The target is a 4'-phosphopantetheinyl transferase superfamily protein from Conchiformibius steedae.

Target sequence: MIRGSTVDAYVAGRDCAKRYDETRLGGADAARLAKYPQLAQRDDWRVSRFLKQQQTDNGKPCSLSHSGGVALWVCGGEAVGADIEYLRPRNFSAWYGSGVIHAHEQAWLVQQKDVLTAYYAIWTLKEALIKALAWDFADLAAVGLRRVCGQWGLHGGGQAWQGGVWRLSADYVAACVWQGADNGMRWHGYGEWQGLTAQRLWYWDKV

Starting nanobody, numbered sequentially along the chain: EVQLVESGGGVVQPGGSLRLSCVASRIIVSTKNMAWYRQTPGNQRDWLATIFKQGFTMYADSVKGRFTVSRDNAKNTVYLQMNSLRPEDTALYYCRDATENYWGQGTLVTVSS

Modelled complex:
Amino acid sequence: MIRGSTVDAYVAGRDCAKRYDETRLGGADAARLAKYPQLAQRDDWRVSRFLKQQQTDNGKPCSLSHSGGVALWVCGGEAVGADIEYLRPRNFSAWYGSGVIHAHEQAWLVQQKDVLTAYYAIWTLKEALIKALAWDFADLAAVGLRRVCGQWGLHGGGQAWQGGVWRLSADYVAACVWQGADNGMRWHGYGEWQGLTAQRLWYWDKV
Amino acid sequence: EVQLVESGGGVVQPGGSLRLSCVASRIIVSTKNMAWYRQTPGNQRDWLATIFKQGFTMYADSVKGRFTVSRDNAKNTVYLQMNSLRPEDTALYYCRDATENYWGQGTLVTVSS
Repeated sequence: MIRGSTVDAYVAGRDCAKRYDETRLGGADAARLAKYPQLAQRDDWRVSRFLKQQQTDNGKPCSLSHSGGVALWVCGGEAVGADIEYLRPRNFSAWYGSGVIHAHEQAWLVQQKDVLTAYYAIWTLKEALIKALAWDFADLAAVGLRRVCGQWGLHGGGQAWQGGVWRLSADYVAACVWQGADNGMRWHGYGEWQGLTAQRLWYWDKV
Repeated sequence: EVQLVESGGGVVQPGGSLRLSCVASRIIVSTKNMAWYRQTPGNQRDWLATIFKQGFTMYADSVKGRFTVSRDNAKNTVYLQMNSLRPEDTALYYCRDATENYWGQGTLVTVSS
């Protein structure tokens, strides 16, 4: 039975911070904690390492994100990137013409009814892509949604990507992008997020 | 040929300030997303700040509040104002045209007593 084509996403919130086990840190995380001992008292550190501790390290690519006390850990494929954002009212008008948003993305945005969620979709997709490429914020304009031969797709690093945007609750959206996995994603929640049903808002195959 | 020439590096005491300059030729910086990076020996380059073509700026957490990126379009120059410098800011500093992917050769900043 073949399972290696699926991307798995794991979600936990602040209620899982108490389940953090410092003795189970992997080598890199243990070294970081030794250098910055105050991390052990931060909820974002504790929740994210709790999530990592629920998984067997099998060498698959992984991407970590956290926002508003919620952590997202996504693993699988040959390359992966993820970003989670707490939705709050914002004025994105300055961002629209800033040079970060590609003309294709501007055209996509004006077609969307829910403007707030659509801007967060573009932002989270760009963050997920730069993480998957091991790039940085200087490259935000170079990644994201593109229209190619009449079809929308995710692009970055001269490559097309699979992925999408999910609504995890009334207050959270997440983008996940990947290469080398054909069976899509599975969602797993812990604690208050147990029973998570991620609503797929947008999804793009490789084009 | 495109050239990005950084200058303004040097030796400074902790708590001091420096302003780095990046003078561009054969590109117009006001039409590009311009960025600053730094690199210490044995490590990857770290992104520090970007000024986008419309003037929007972003900063790495490690320098936010201490460093400011700006530009002077008439001089075709991008600046990095560095305040409250620390020994860990010691590095080779690079300017990049992130739109066309051109790099400067770097200017050295040393923060020590």

None of these binders has been made or assayed, and all structures and effects on binding are predictions.

## Round 1: T50S and F52W

Two mutations in the binder's CDR2, T50S and F52W, are together predicted to improve binding greatly. The starting nanobody has no reliable placement on the target, whereas this variant rests the broad indole of W52 against target V100, A138, L140 and A141. S50, a methyl group smaller than threonine, just grazes A138. This round alone cannot divide the credit, and both mutations are carried forward.

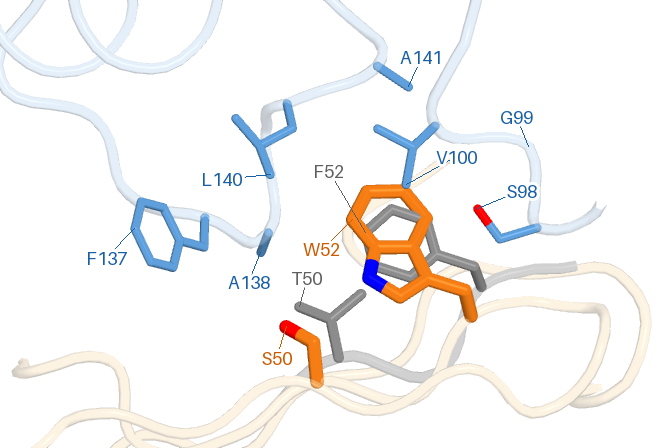
T50S and F52W near target V100, A138, L140 and A141, with old side chains in gray, new ones in orange and target residues in blue. Throughout, dashed lines are the polar contacts of just the one model drawn; the description keeps to bonds found in a majority of the models.

## Round 2: R96L

R96L, in CDR3, is predicted to impair binding severely. In the best design so far, R96 forms a salt bridge with D139 on a target loop. Leucine cannot pair with that carboxylate, which probably explains why the variant finds no convincing binding position. Arginine stays.

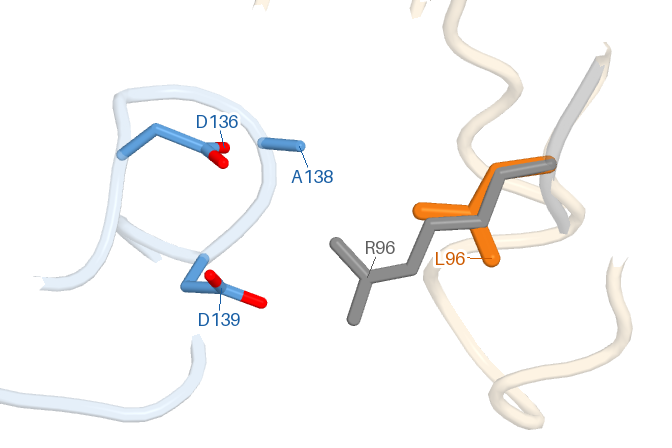
R96L overlaid on the earlier design's pose, beside target D136, A138 and D139.

## Round 3: K53H and Q54R

Combining K53H with Q54R in CDR2 is predicted to impair binding markedly. K53 only brushes target S98 and G99, while H53 makes a hydrogen bond to the S98 backbone, and R54 lies against G97 and S98 as glutamine does. These contacts do not explain the loss, though the binder also shifts on the target, perhaps into a poorer overall fit. Neither mutation is kept.

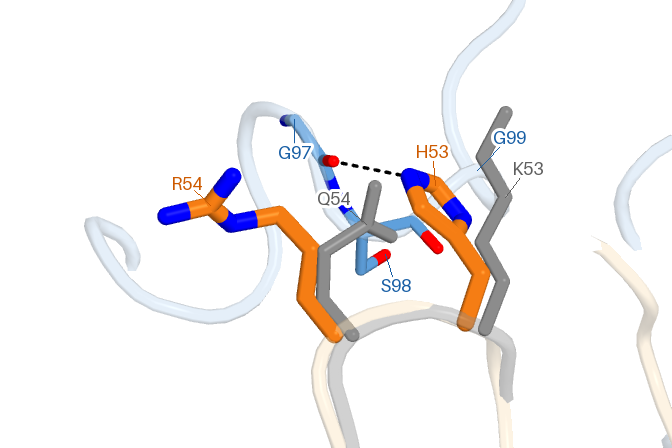
K53H and Q54R next to target G97, S98 and G99.

## Round 4: W52F

The reversion W52F leaves predicted binding essentially unchanged. The smaller ring still meets target V100 but gives up A138, L140 and A141, while binder K53 settles against target G99. Because this variant differs from the start only by T50S, serine appears sufficient for the gain in round 1. The best design so far retains W52.

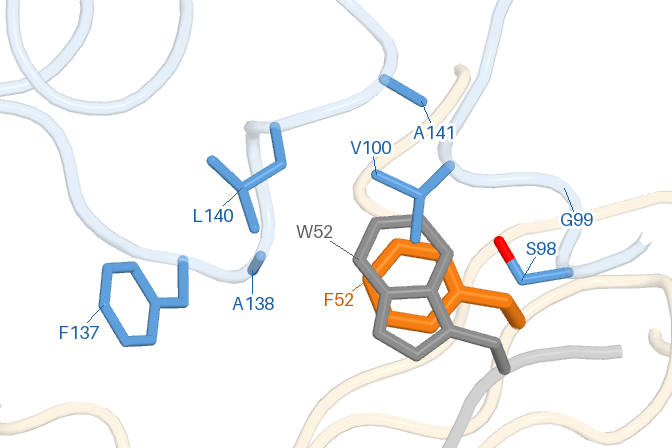
W52F among target V100, A138, L140 and A141.

## Round 5: Q54Y and F56W

Q54Y and F56W, which enlarge two CDR2 side chains, are predicted to impair binding sharply. Before the change, Q54 contacts target G97 and S98, and F56 nestles against W95, S98 and V100. Afterward, the complex cannot be modelled with confidence. Crowding by either new ring is plausible, and the pair is dropped.

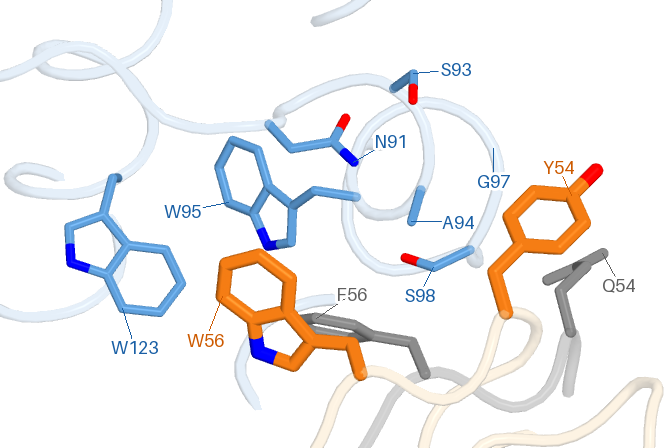
Q54Y and F56W with target A94, W95, G97, S98 and W123.

## Round 6: M58V

With M58V in CDR2, the prediction is a large impairment of binding. Methionine reaches a hydrophobic cluster made of target W123, F137 and L140, and with valine the binder has no well-defined position. Valine is nonpolar too, but its short, branched side chain probably cannot span the distance. M58 remains.

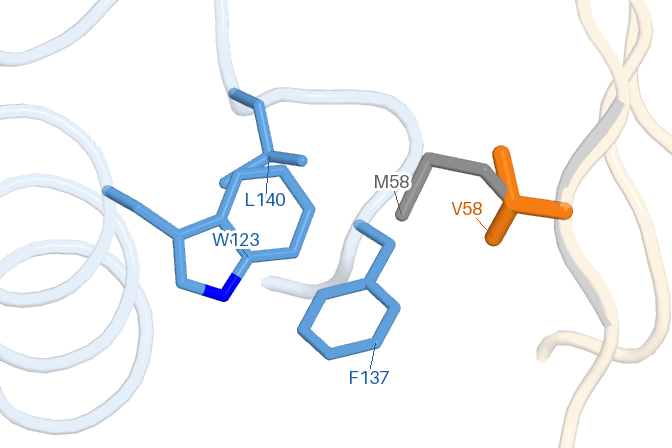
M58V superimposed on the earlier design's pose, facing target W123, F137 and L140.

## Round 7: Q54D

The CDR2 mutation Q54D is predicted to impair binding. Where glutamine lies along target G97 and S98, the shorter aspartate only skims G97, although binder K53 gains contact with S98. Reduced reach may be responsible, as may the cost of bringing a charge near the interface without a partner. Q54 is retained.

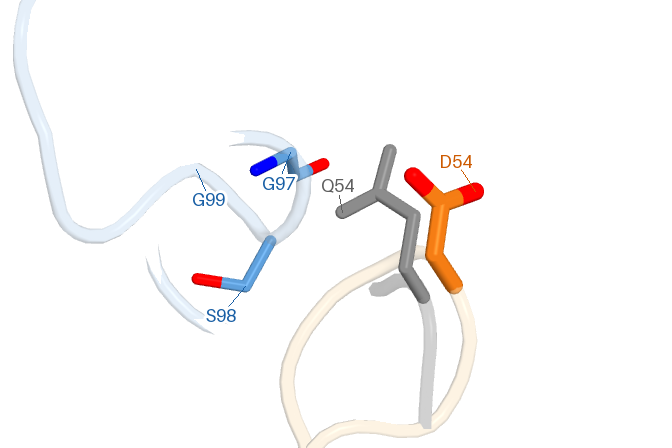
Q54D alongside target G97, S98 and G99.

## Round 8: S50T and Q54L

Pairing the reversion S50T with Q54L is predicted to impair binding greatly. S50 has only a glancing contact with target A138, and Q54 sits against G97 and S98, yet replacing both leaves no dependable model of the complex. Threonine is a suspect because the starting design shares both that residue and that behavior, but this round cannot exclude leucine. Both mutations are discarded.

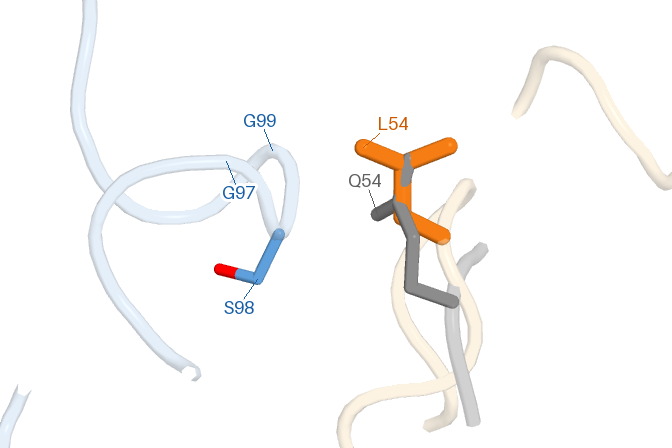
Q54L near target G97, S98 and G99.

## Round 9: K53L

K53L, in CDR2, is predicted to improve binding. In place of lysine's faint contacts with target S98 and G99, L53 presses against S98, and their backbones form a hydrogen bond. Elsewhere, binder N33 gains a hydrogen bond to the backbone of target A138, while binder Q54 loses its packing with S98.

Neither new hydrogen bond involves the leucine side chain, so the uncharged residue may help indirectly, by letting the loops seat more closely. This variant becomes the best design so far.

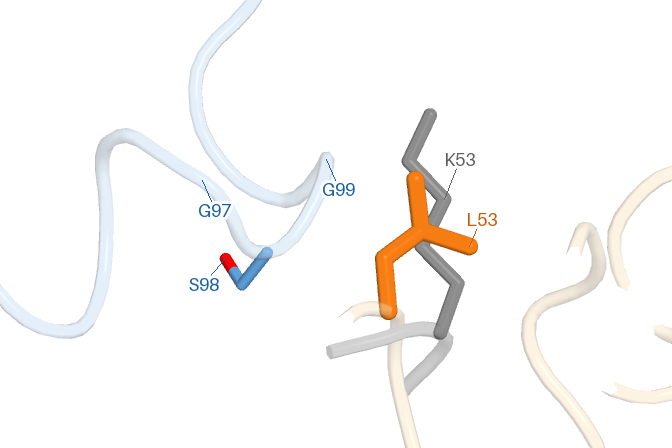
K53L beside target G97, S98 and G99.

## Round 10: R96S

Shortening the CDR3 arginine with R96S is predicted to impair binding heavily. Serine has neither the length nor the charge for the salt bridge to target D139, and the binder's placement becomes uncertain. Since polar serine fares like nonpolar leucine, the ion pair itself seems to matter. R96 is kept.

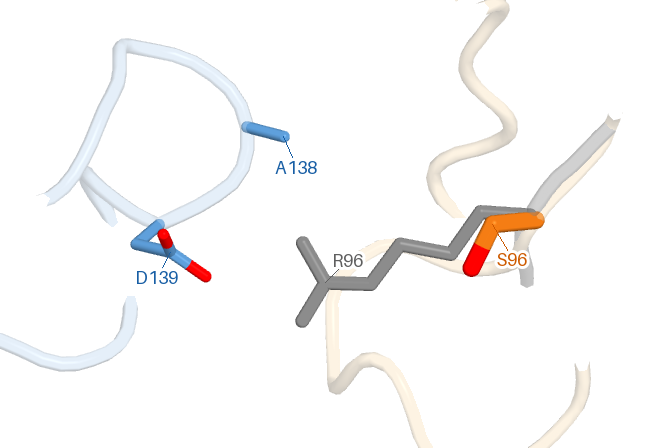
R96S overlaid on the earlier design's pose, with target A138 and D139.

## Round 11: N33F

In CDR1, N33F is predicted to impair binding strongly. The asparagine hydrogen-bonds to the backbone of target A138, and no trustworthy binding mode emerges once it is replaced. A phenyl ring lacks the amide's hydrogen-bonding groups and needs more room, and either difference could account for the result. N33 stays.

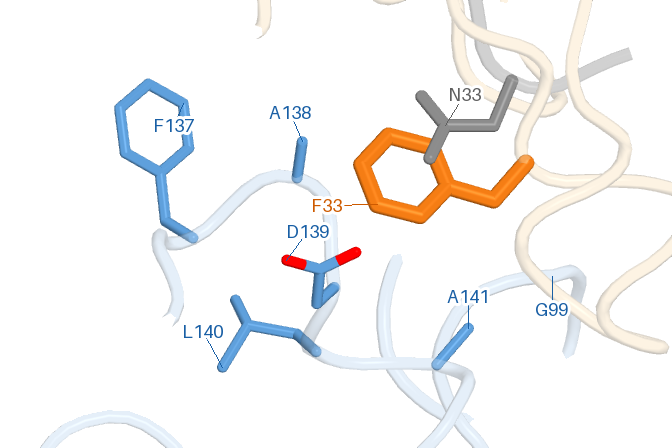
N33F near target F137, A138, D139 and L140.

## Round 12: F56D

A steep drop in binding is predicted for F56D in CDR2. In the best design so far, the ring covers target A94, W95, S98 and V100, whereas the aspartate variant cannot be placed reliably. The mutation probably costs twice, removing aromatic packing and offering a charge to a largely nonpolar patch. It is not adopted.

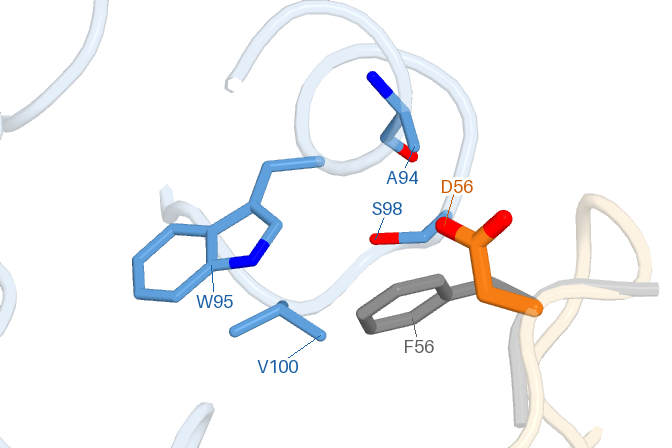
F56D superimposed on the earlier design's pose, among target A94, W95, S98 and V100.

## Round 13: A35Q and W52F

Together, A35Q in CDR1 and W52F in CDR2 are predicted to impair binding severely. A35 lies at the edge of contact with target A138, and W52 now spans S98, G99, V100, A138, L140 and A141. The double mutant has no settled orientation on the target.

The tolerance of W52F in round 4 suggests that glutamine is too large for position 35. However, W52 may matter more now that L53 is present, so the cause remains open. Neither mutation goes forward.

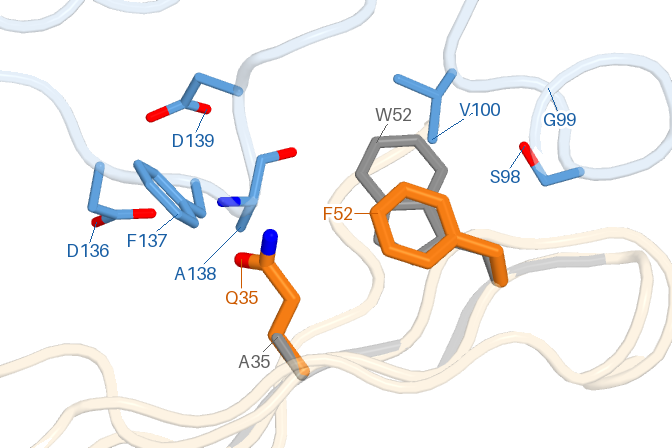
A35Q and W52F overlaid on the earlier design's pose, with target S98, V100, F137 and A138.

## Round 14: M58I

The CDR2 mutation M58I is predicted to impair binding by a wide margin. Isoleucine keeps contact with target F137 but loses W123 and L140. Taken with the valine result, this suggests that the cluster needs methionine's long, flexible chain, which residues branched near the backbone cannot imitate. M58 is retained.

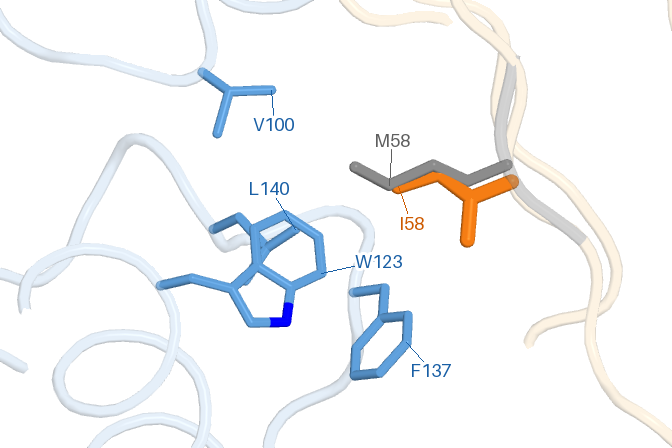
M58I facing target V100, W123, F137 and L140.

## Round 15: Q54L

On its own, Q54L is predicted to make no appreciable difference to binding. Leucine rests against target G97 just as glutamine does, so the amide seems dispensable. This points further toward S50T as the cause of the loss in round 8, although that variant had lysine at position 53. The best design so far keeps Q54.

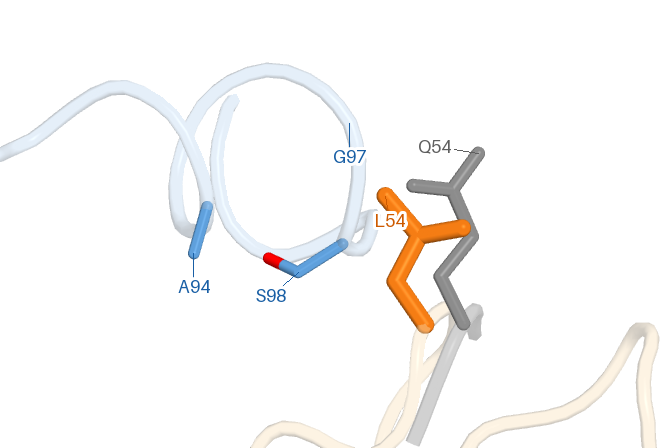
Q54L next to target A94, G97 and S98.

## Round 16: A98M

A98M, in the binder's CDR3, is predicted to impair binding greatly. Alanine makes only marginal contact with target A138, and with methionine no credible bound arrangement is found. A light contact need not mean there is space to fill, and the longer chain may obstruct the approach of the target loop. A98 remains.

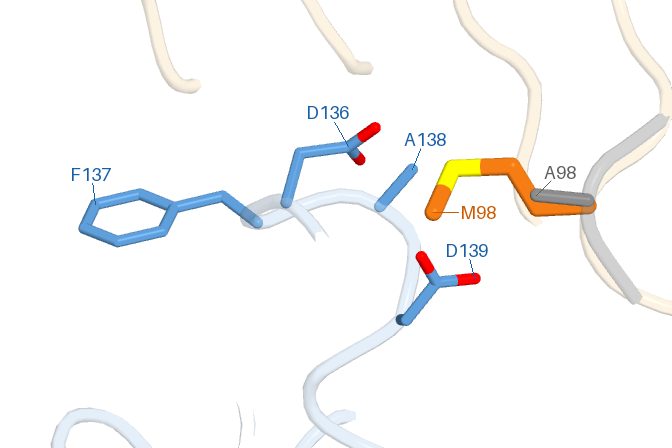
A98M superimposed on the earlier design's pose, near target D136, F137, A138 and D139.

## The resulting design and what the target favors

The best design overall is that of round 9, carrying T50S, F52W and K53L. It is predicted to bind far better than the starting nanobody, with moderate confidence in the modelled interface.

Final sequence: EVQLVESGGGVVQPGGSLRLSCVASRIIVSTKNMAWYRQTPGNQRDWLASIWLQGFTMYADSVKGRFTVSRDNAKNTVYLQMNSLRPEDTALYYCRDATENYWGQGTLVTVSS

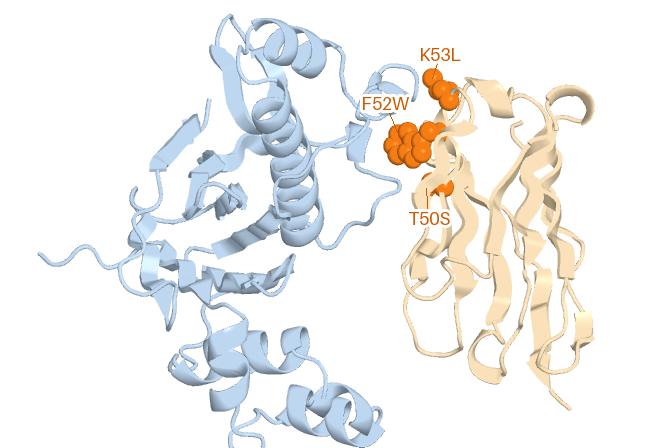
The whole final complex, with the target in pale blue, the binder in pale orange and the side chains from T50S, F52W and K53L as orange spheres.

The predictions favor a binder that engages two target stretches, A94 to V100 and D136 to A141, with CDR2 supplying most of the nonpolar surface. They support a phenyl ring at binder position 56 against target W95 and V100, and a long, flexible methionine at 58 reaching W123, F137 and L140. An aromatic residue suits position 52, where tryptophan bridges both stretches, though phenylalanine does about as well when tried alone. Leucine is preferred to lysine at 53, and position 54 accepts glutamine or leucine better than aspartate.

The favored polar anchors are binder R96, paired with target D139, and binder N33, bonded to the backbone of target A138. The framework also takes part in the model, though it is never varied: Y37 hydrogen-bonds to target D136, and W47 lies against D136 and F137.

Around target A138, the predictions favor small binder side chains: serine at 50, alanine at 98 and, less certainly, alanine at 35. They argue against adding bulk there, removing the charge at 96, placing an aromatic ring at 33 or an acid at 56, and exchanging M58 for a shorter, branched residue.